# Designing a minibinder against QueH

The target is the bacterial epoxyqueuosine reductase QueH, an enzyme that completes the modified tRNA nucleoside queuosine.

Target sequence: MKLLLHTCCAPCSIYPVKVLRQMDMDVMGFFYRHNIHPFQECQKREETLKHYSDSIGLRVIYQQDYKMEEFLQSVVFREKDRCRYCYHDRLKATARVARKGKFDAFSTTLLYSKFQNHERIIKTGESIARQYDVKFFYQDFREGWKFGIEESKRLGMYRQQYCGCIYSEKDRYFKQ

The site is mostly helical and rich in basic side chains, with aromatic, polar and acidic residues among them. The binder has 63 residues and meets it mainly through its second helix (helix 2), with a few contacts from helix 1.

Starting design: GLEDYFTPEEIADYYEARSEYRAARAYAAANPGDYEEPDERLFYPTIVYEMVLRNMKAKILAR

Folding the sequences together gives this model.
């Protein structure tokens, strides 16, 4: 099975790629950039992912553009719903690439996070799969959370401190 | 016309956003007894279409 895996960072890819390969899947990564802010954070994540993916023979398709303005403009006055928008935005982009590249399915490293709305991600992925006629492959990767953290530290890789968007950066560092 | 204000890429983005929004609306109309899937289908295209229209209006008004 040829599977396209959306990813936003190297640490979040470790356990999902391991599991999917153990299931005999032909995994390729897809790095989506519009919602990773600021640009220097996006560059750092991309550099870390290139290094890691090379070391494990993982091919990765990198989003070429950086349309952060579209993200910001889409969530203005609805920032409380930004994560739902972001799930759709990431998964739609992944599904379109998967369809065009004739992948059998798509999935996402968002399913690895203990801090994301897991049920919302599933619902979004299933709806997008129906819309674009490409299979959403569900796997709960959260059991590997500890493994992914320990392995990322062992490898000395850059470990992101927030989800990706500038609002999540604020949530991480700004204290009242 | 649209080409007086916008690039071919902006016009293509407008038509894509409009098409996706209309398809989601048509799905919802065809499936009146289904609550979750029509809402899920409409969420993203509605936001994108509104964003595109807002940006286009702003460019016209900035003239």

All structures and binding outcomes here are computed, not measured. Each mutant is made from, and compared with, the best design so far, called the current lead. Mutations always refer to the binder.

## 1. Glu36Met and Phe43Glu

In helix 2, Glu36 only grazes the target's Lys123, while Phe43 rests against its Arg84, Tyr85 and His88. What happens with Glu36Met and Phe43Glu?

Result: Predicted affinity falls sharply, and the mutant cannot be placed reliably. Exchanging a well-packed ring for a charge is the likelier cause, though the mutations are not tested separately.

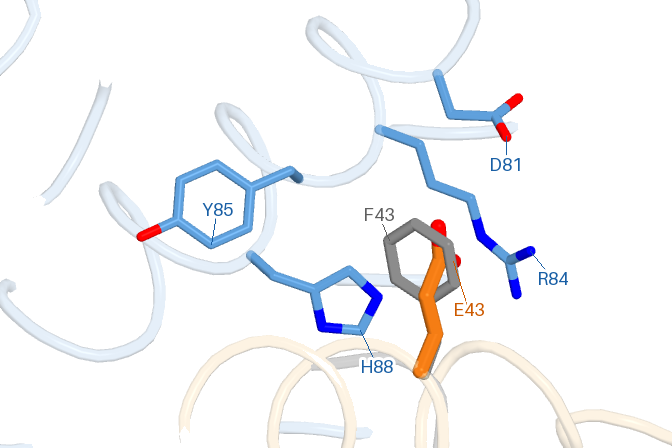
Phe43Glu laid onto the earlier design's pose by the target's Asp81, Arg84, Tyr85 and His88, with the old side chain gray, the new one orange and target residues blue. These views use one predicted model apiece and draw its polar contacts as dashes; the text goes by what most predictions agree on, which may be fewer bonds.

## 2. Arg25Lys and Met51Arg

Arg25 in helix 1 has no lasting contact with QueH, and Met51 in helix 2 lies against the target's Glu70, Gln73 and Ser74. How do Arg25Lys and Met51Arg fare?

Result: The mutant is a better predicted binder and becomes the current lead, carrying both mutations forward. Lys25 also stays clear of the target. Arg51 still packs against Glu70 and Gln73, adding a salt bridge to Glu70 and a hydrogen bond to Ser74. A long side chain with a polar tip plausibly suits this patch, although Lys25 could contribute indirectly.

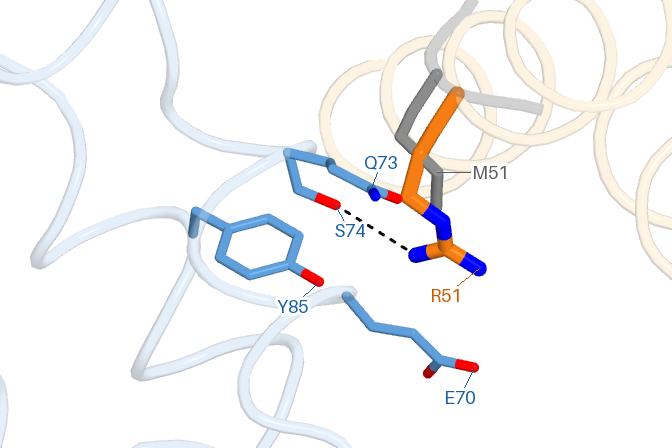
Met51Arg beside the target's Glu70, Gln73, Ser74 and Tyr85.

## 3. Arg51Gln and Arg54Met

Arg51 engages the target's Glu70, Gln73 and Ser74, and Arg54, a turn further along, hydrogen-bonds to the backbone of Gln73. What do Arg51Gln and Arg54Met do?

Result: This is expected to be a much weaker binder, with no dependable bound structure. Glutamine cannot form a salt bridge and methionine's side chain cannot donate a hydrogen bond, so either loss may matter.

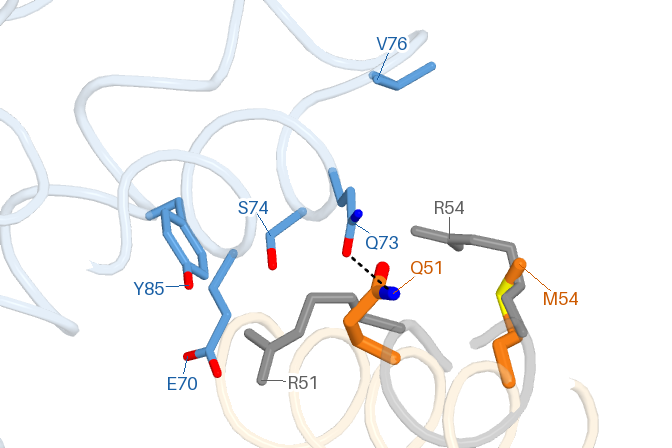
Arg51Gln and Arg54Met near the target's Glu70, Gln73, Ser74 and Val76.

## 4. Glu20Gly and Glu40Gln

Glu20 in helix 1 pairs with the target's Lys92 and hydrogen-bonds to Tyr132. Glu40 in helix 2 forms salt bridges with Arg84 and Arg120, hydrogen-bonds to His88 and Thr124, and packs against His88 and Lys123. What follows from Glu20Gly and Glu40Gln?

Result: Predicted affinity is far lower, and the binder's position becomes uncertain. Both mutations remove a negative charge facing basic residues, and glycine may also loosen helix 1. Their shares cannot be separated.

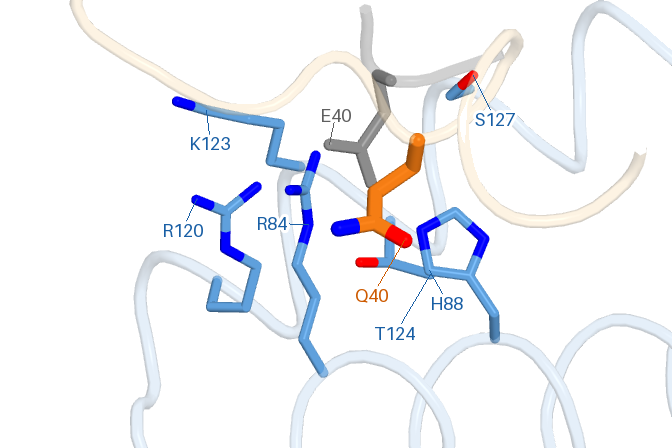
Glu40Gln laid onto the earlier design's pose among the target's Arg84, His88, Arg120 and Thr124.

## 5. Glu37Arg and Asp39Gln

Early in helix 2, Glu37 bonds with the target's Ser127 and Arg130, and Asp39 forms a salt bridge with Arg84. How does the binder respond to Glu37Arg and Asp39Gln?

Result: The pair is predicted to be deleterious. Arg37 makes no stable contact, Gln39 merely brushes Arg84, and the binder's Glu40 loses its packing on His88 and its bond to Thr124. This basic surface probably prefers acidic partners.

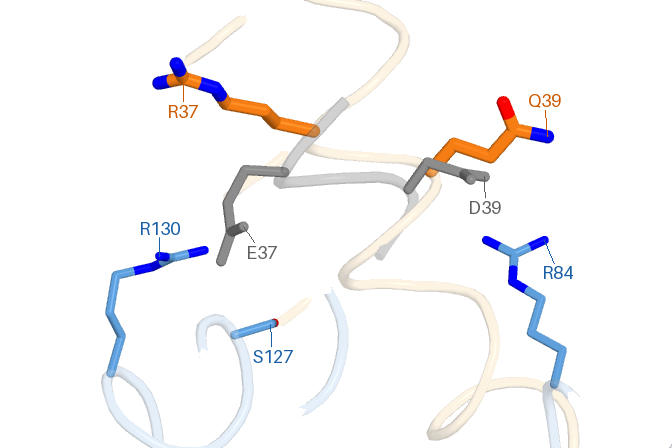
Glu37Arg and Asp39Gln with the target's Arg84, Ser127 and Arg130.

## 6. Phe43Val and Arg51Lys

In the current lead, Phe43 sits against the target's Asp81, Arg84, Tyr85 and His88, while Arg51 contacts Glu70, Gln73 and Ser74. What is the effect of Phe43Val and Arg51Lys?

Result: The mutant is a much poorer predicted binder. Val43 reaches only Arg84, and Lys51 keeps the Glu70 salt bridge but not the Ser74 hydrogen bond. The binder's Pro38 and Glu40 gain some packing, while Glu37 and Asp39 lose their salt bridges. Valine may be too small to seat the helix, though lysine could share the cost.

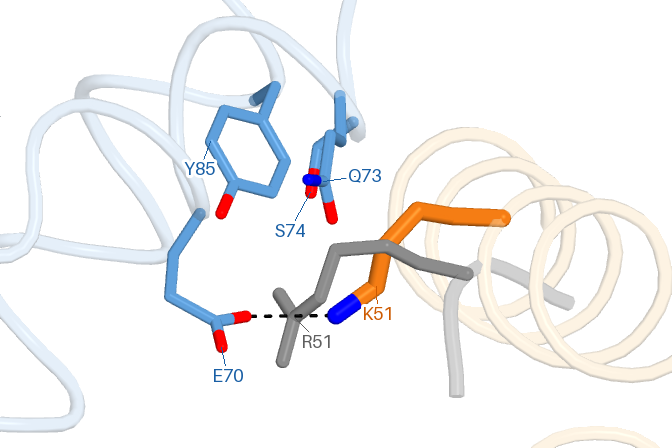
Arg51Lys beside the target's Glu70, Gln73, Ser74 and Tyr85.

## 7. Phe43Tyr

Phe43Tyr adds a hydroxyl to the ring that touches the target's Asp81, Arg84, Tyr85 and His88. What difference does it make?

Result: The mutation is predicted to be neutral, and the current lead keeps Phe43. Tyr43 preserves the packing on Arg84, Tyr85 and His88, and hydrogen-bonds to Asp81 and to the backbone of Asp81 and Tyr85. The ring seems to be what counts, with the new bonds perhaps just repaying the cost of taking the hydroxyl out of water.

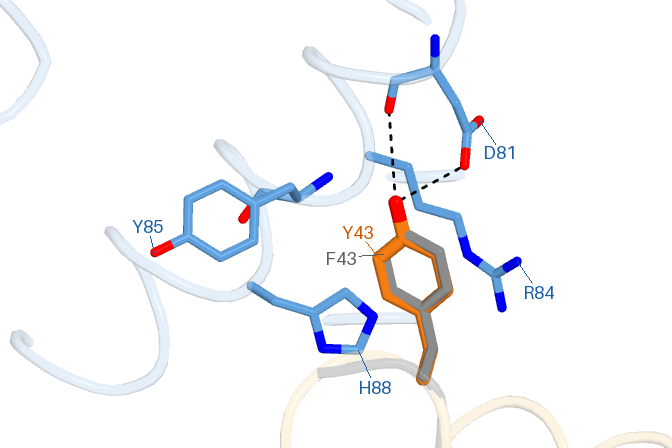
Phe43Tyr against the target's Asp81, Arg84, Tyr85 and His88.

## 8. Glu40Arg and Arg54Glu

Glu40 bridges the target's Arg84 and Arg120, and Arg54 bonds to the backbone of Gln73. What comes of reversing both charges with Glu40Arg and Arg54Glu?

Result: Predicted affinity falls steeply, and no trustworthy complex emerges. Arg40 would bring a positive charge between two arginines, and Glu54 could not donate the backbone hydrogen bond. Either might be responsible.

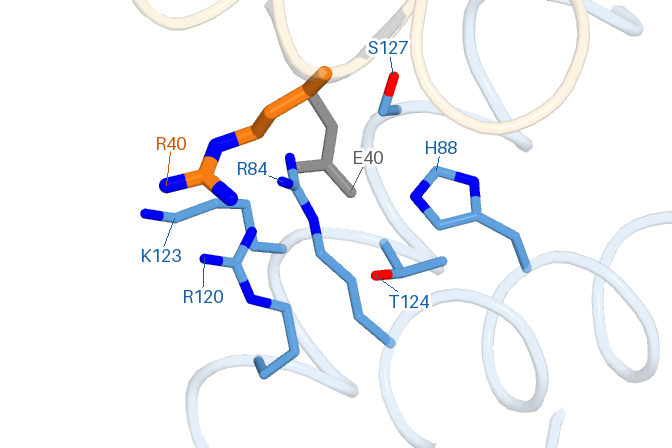
Glu40Arg laid onto the earlier design's pose near the target's Arg84, His88, Arg120 and Thr124.

## 9. Glu16His

Glu16 in helix 1 forms a salt bridge with the target's Arg96. How does Glu16His compare?

Result: This single mutation is predicted to be strongly deleterious, leaving the binding mode unresolved. Histidine carries no negative charge, which suggests that the pairing with Arg96 is an important anchor for helix 1.

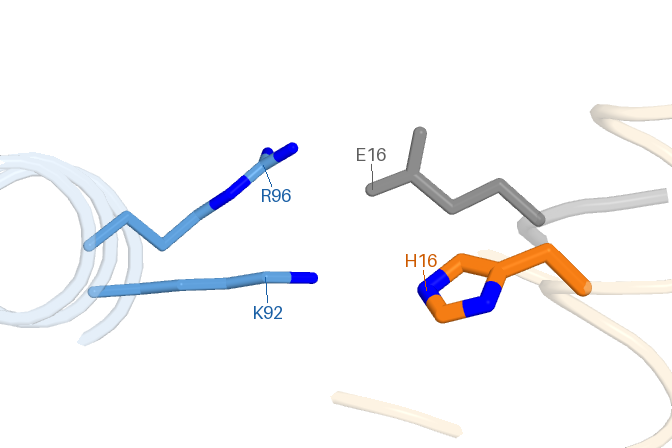
Glu16His near the target's Lys92 and Arg96.

## 10. Asp39Glu and Arg41Leu

Asp39 pairs with the target's Arg84. Arg41 leans on Gln131, close to the similarly charged Arg130. What do Asp39Glu and Arg41Leu bring?

Result: The mutant is expected to be a weaker binder. Glu39 keeps the salt bridge, but Leu41 hardly reaches Ser127 and Gln131. The binder's Glu37 gains packing on Arg130 and loses its bond to Ser127. Arg41's reach to Gln131 may be worth more than relief from repulsion.

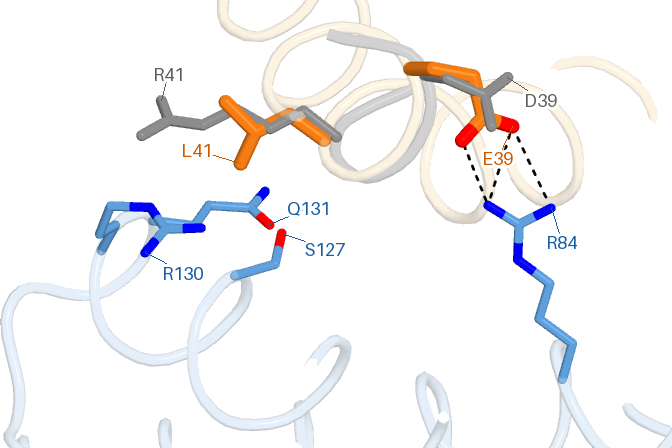
Arg41Leu and Asp39Glu with the target's Arg84, Ser127, Arg130 and Gln131.

## 11. Glu37Arg and Phe43Val

Glu37 bonds with the target's Ser127 and Arg130, and Phe43 covers the patch around Tyr85. What happens when Glu37Arg and Phe43Val are combined?

Result: Predicted affinity is much lower. Arg37 finds no lasting partner, and Val43 only skims Arg84. The binder's Glu36 picks up salt bridges to Arg84 and Arg120, but Asp39 loses Arg84 and Glu40 loses His88. The helix appears to shift, and the new pairings evidently do not compensate.

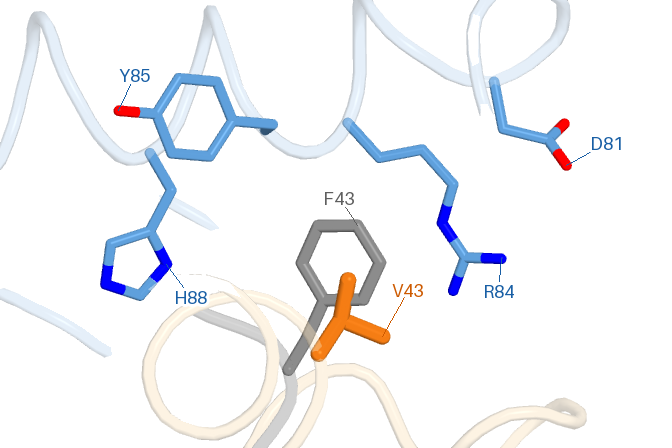
Phe43Val facing the target's Asp81, Arg84, Tyr85 and His88.

## 12. Arg41Lys and Asn55Ala

Arg41 packs against the target's Gln131, and Asn55, late in helix 2, hydrogen-bonds to Gln73. Where do Arg41Lys and Asn55Ala leave the design?

Result: They give a poorer predicted binder. Lys41 remains near the positive Arg130 without the Gln131 packing, and Ala55 has no steady partner. Either lost contact could explain the decline.

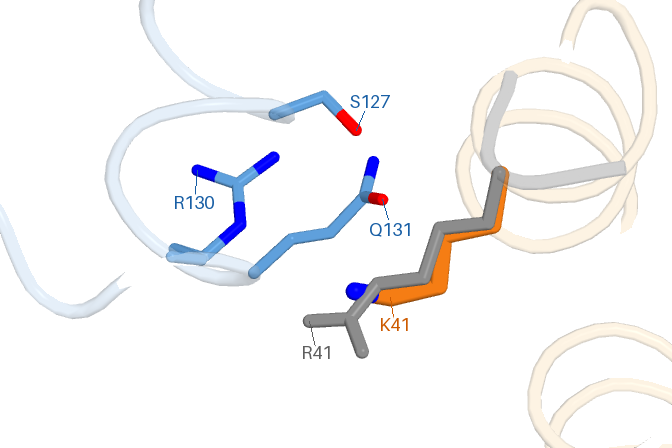
Arg41Lys near the target's Ser127, Arg130 and Gln131.

## 13. Tyr44Asp

Tyr44, in the middle of helix 2, lies against the target's Tyr85, His88, Asp89 and Lys92 and hydrogen-bonds to Asp89. What does Tyr44Asp do?

Result: The mutant is expected to be a far weaker binder and finds no well-defined position. Aspartate probably leaves the ring's space unfilled while putting a negative charge near Asp89.

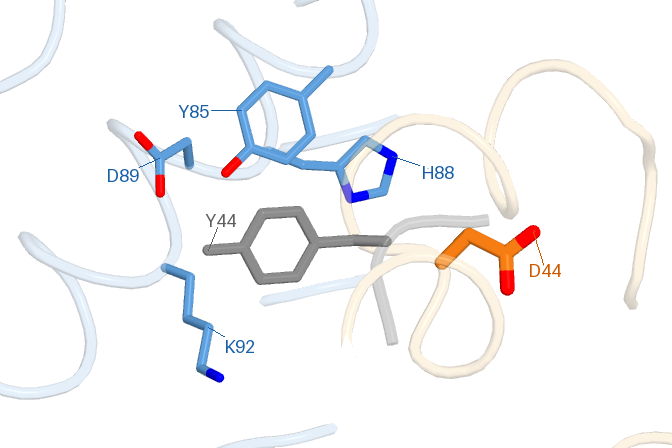
Tyr44Asp laid onto the earlier design's pose by the target's Tyr85, His88, Asp89 and Lys92.

## 14. Asp39Glu

Asp39 forms a salt bridge with the target's Arg84. How does Asp39Glu fare alone?

Result: Predicted affinity rises, and this mutant becomes the current lead. Glu39 makes the same salt bridge, so the contacts do not explain the gain. Its extra reach or greater helix propensity may help. The result also points to Arg41Leu as the liability in mutant 10.

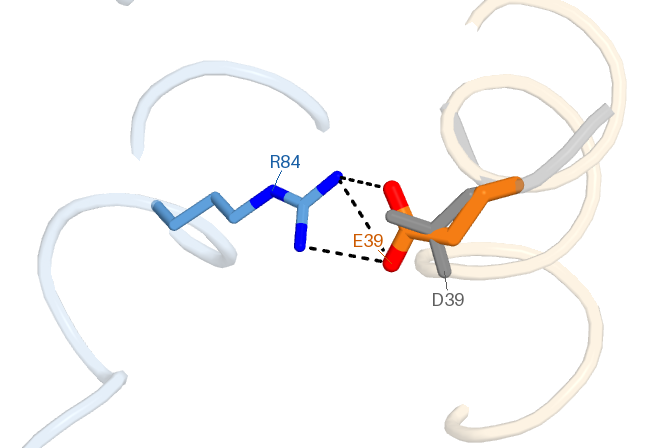
Asp39Glu beside the target's Arg84.

## 15. Glu39Tyr and Arg54Ser

Glu39 now pairs with the target's Arg84, and Arg54 bonds to the backbone of Gln73. What follows from Glu39Tyr and Arg54Ser?

Result: Predicted affinity is lower. Tyr39 packs against Arg84 and hydrogen-bonds to it, while Ser54 makes no consistent contact. The binder's Arg51 loses its packing on Ser74 and regains the Glu70 salt bridge, which the current lead lacks. The missing charge at 39, the shorter reach at 54, or both may be the cause.

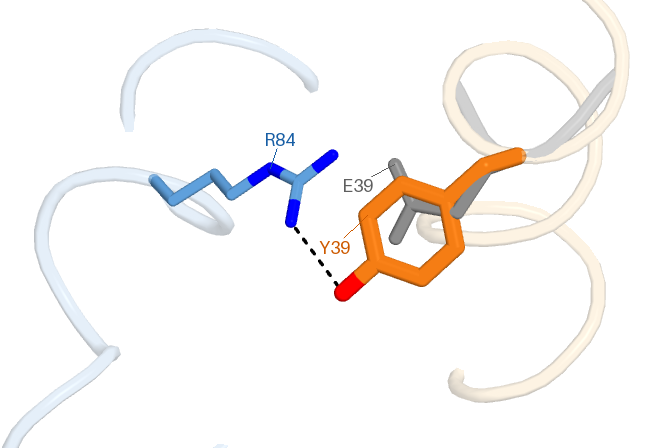
Glu39Tyr beside the target's Arg84.

## 16. Glu39Asp and Arg51Met

Glu39 pairs with the target's Arg84, while Arg51 packs against Glu70, Gln73 and Ser74 and hydrogen-bonds to Ser74. What happens when Glu39Asp and Arg51Met restore the starting residues?

Result: The double reversal is predicted to be strongly deleterious. Asp39 keeps its salt bridge, but Met51 only packs against Gln73 and Ser74. Since Lys25 is still present, the earlier gains appear to come mainly from positions 39 and 51.

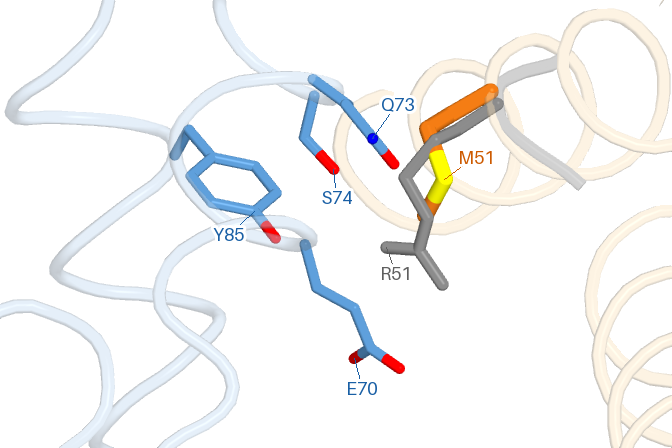
Arg51Met beside the target's Glu70, Gln73, Ser74 and Tyr85.

## The best design

Mutant 14 is the best overall, carrying Arg25Lys, Asp39Glu and Met51Arg. It is a far better predicted binder than the starting design, and its interface is modelled with confidence.

Final sequence: GLEDYFTPEEIADYYEARSEYRAAKAYAAANPGDYEEPEERLFYPTIVYERVLRNMKAKILAR

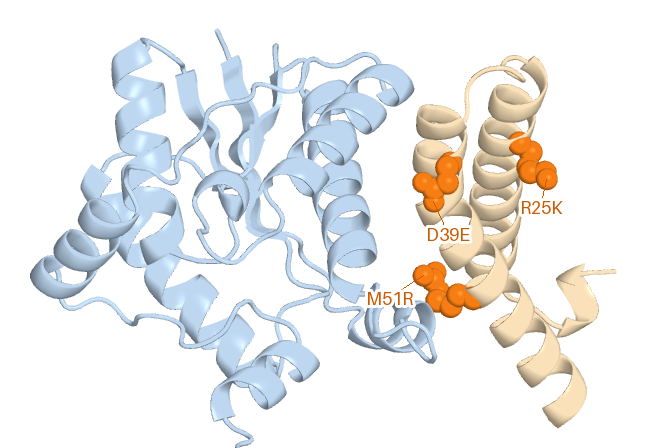
The whole final complex, with the target pale blue, the binder pale orange and the side chains that differ from the start as orange spheres.

## What QueH wants from a binder

The predictions favor an aromatic center on helix 2: phenylalanine or tyrosine at 43, and Tyr44, against the target's Tyr85 and His88. The binder's Ile47 extends this packing and its Glu50 pairs with Arg78, though neither was varied.

Around that center they favor acids facing the target's basic residues: Glu16 for Arg96, Glu20 for Lys92, Glu37 for Arg130, Glu40 for Arg84 and Arg120, and glutamate over aspartate at 39 for Arg84. Elsewhere, polar side chains do best in the models: Arg41 against the target's Gln131, and Arg51, Arg54 and Asn55 around its Gln73 and Ser74. Of these acidic and polar positions, only 16 and 39 were changed alone, so the others are less certain.

The predictions argue against putting small or acidic residues in place of the rings, neutralizing or reversing the interface acids, and replacing the interface arginines, even with lysine.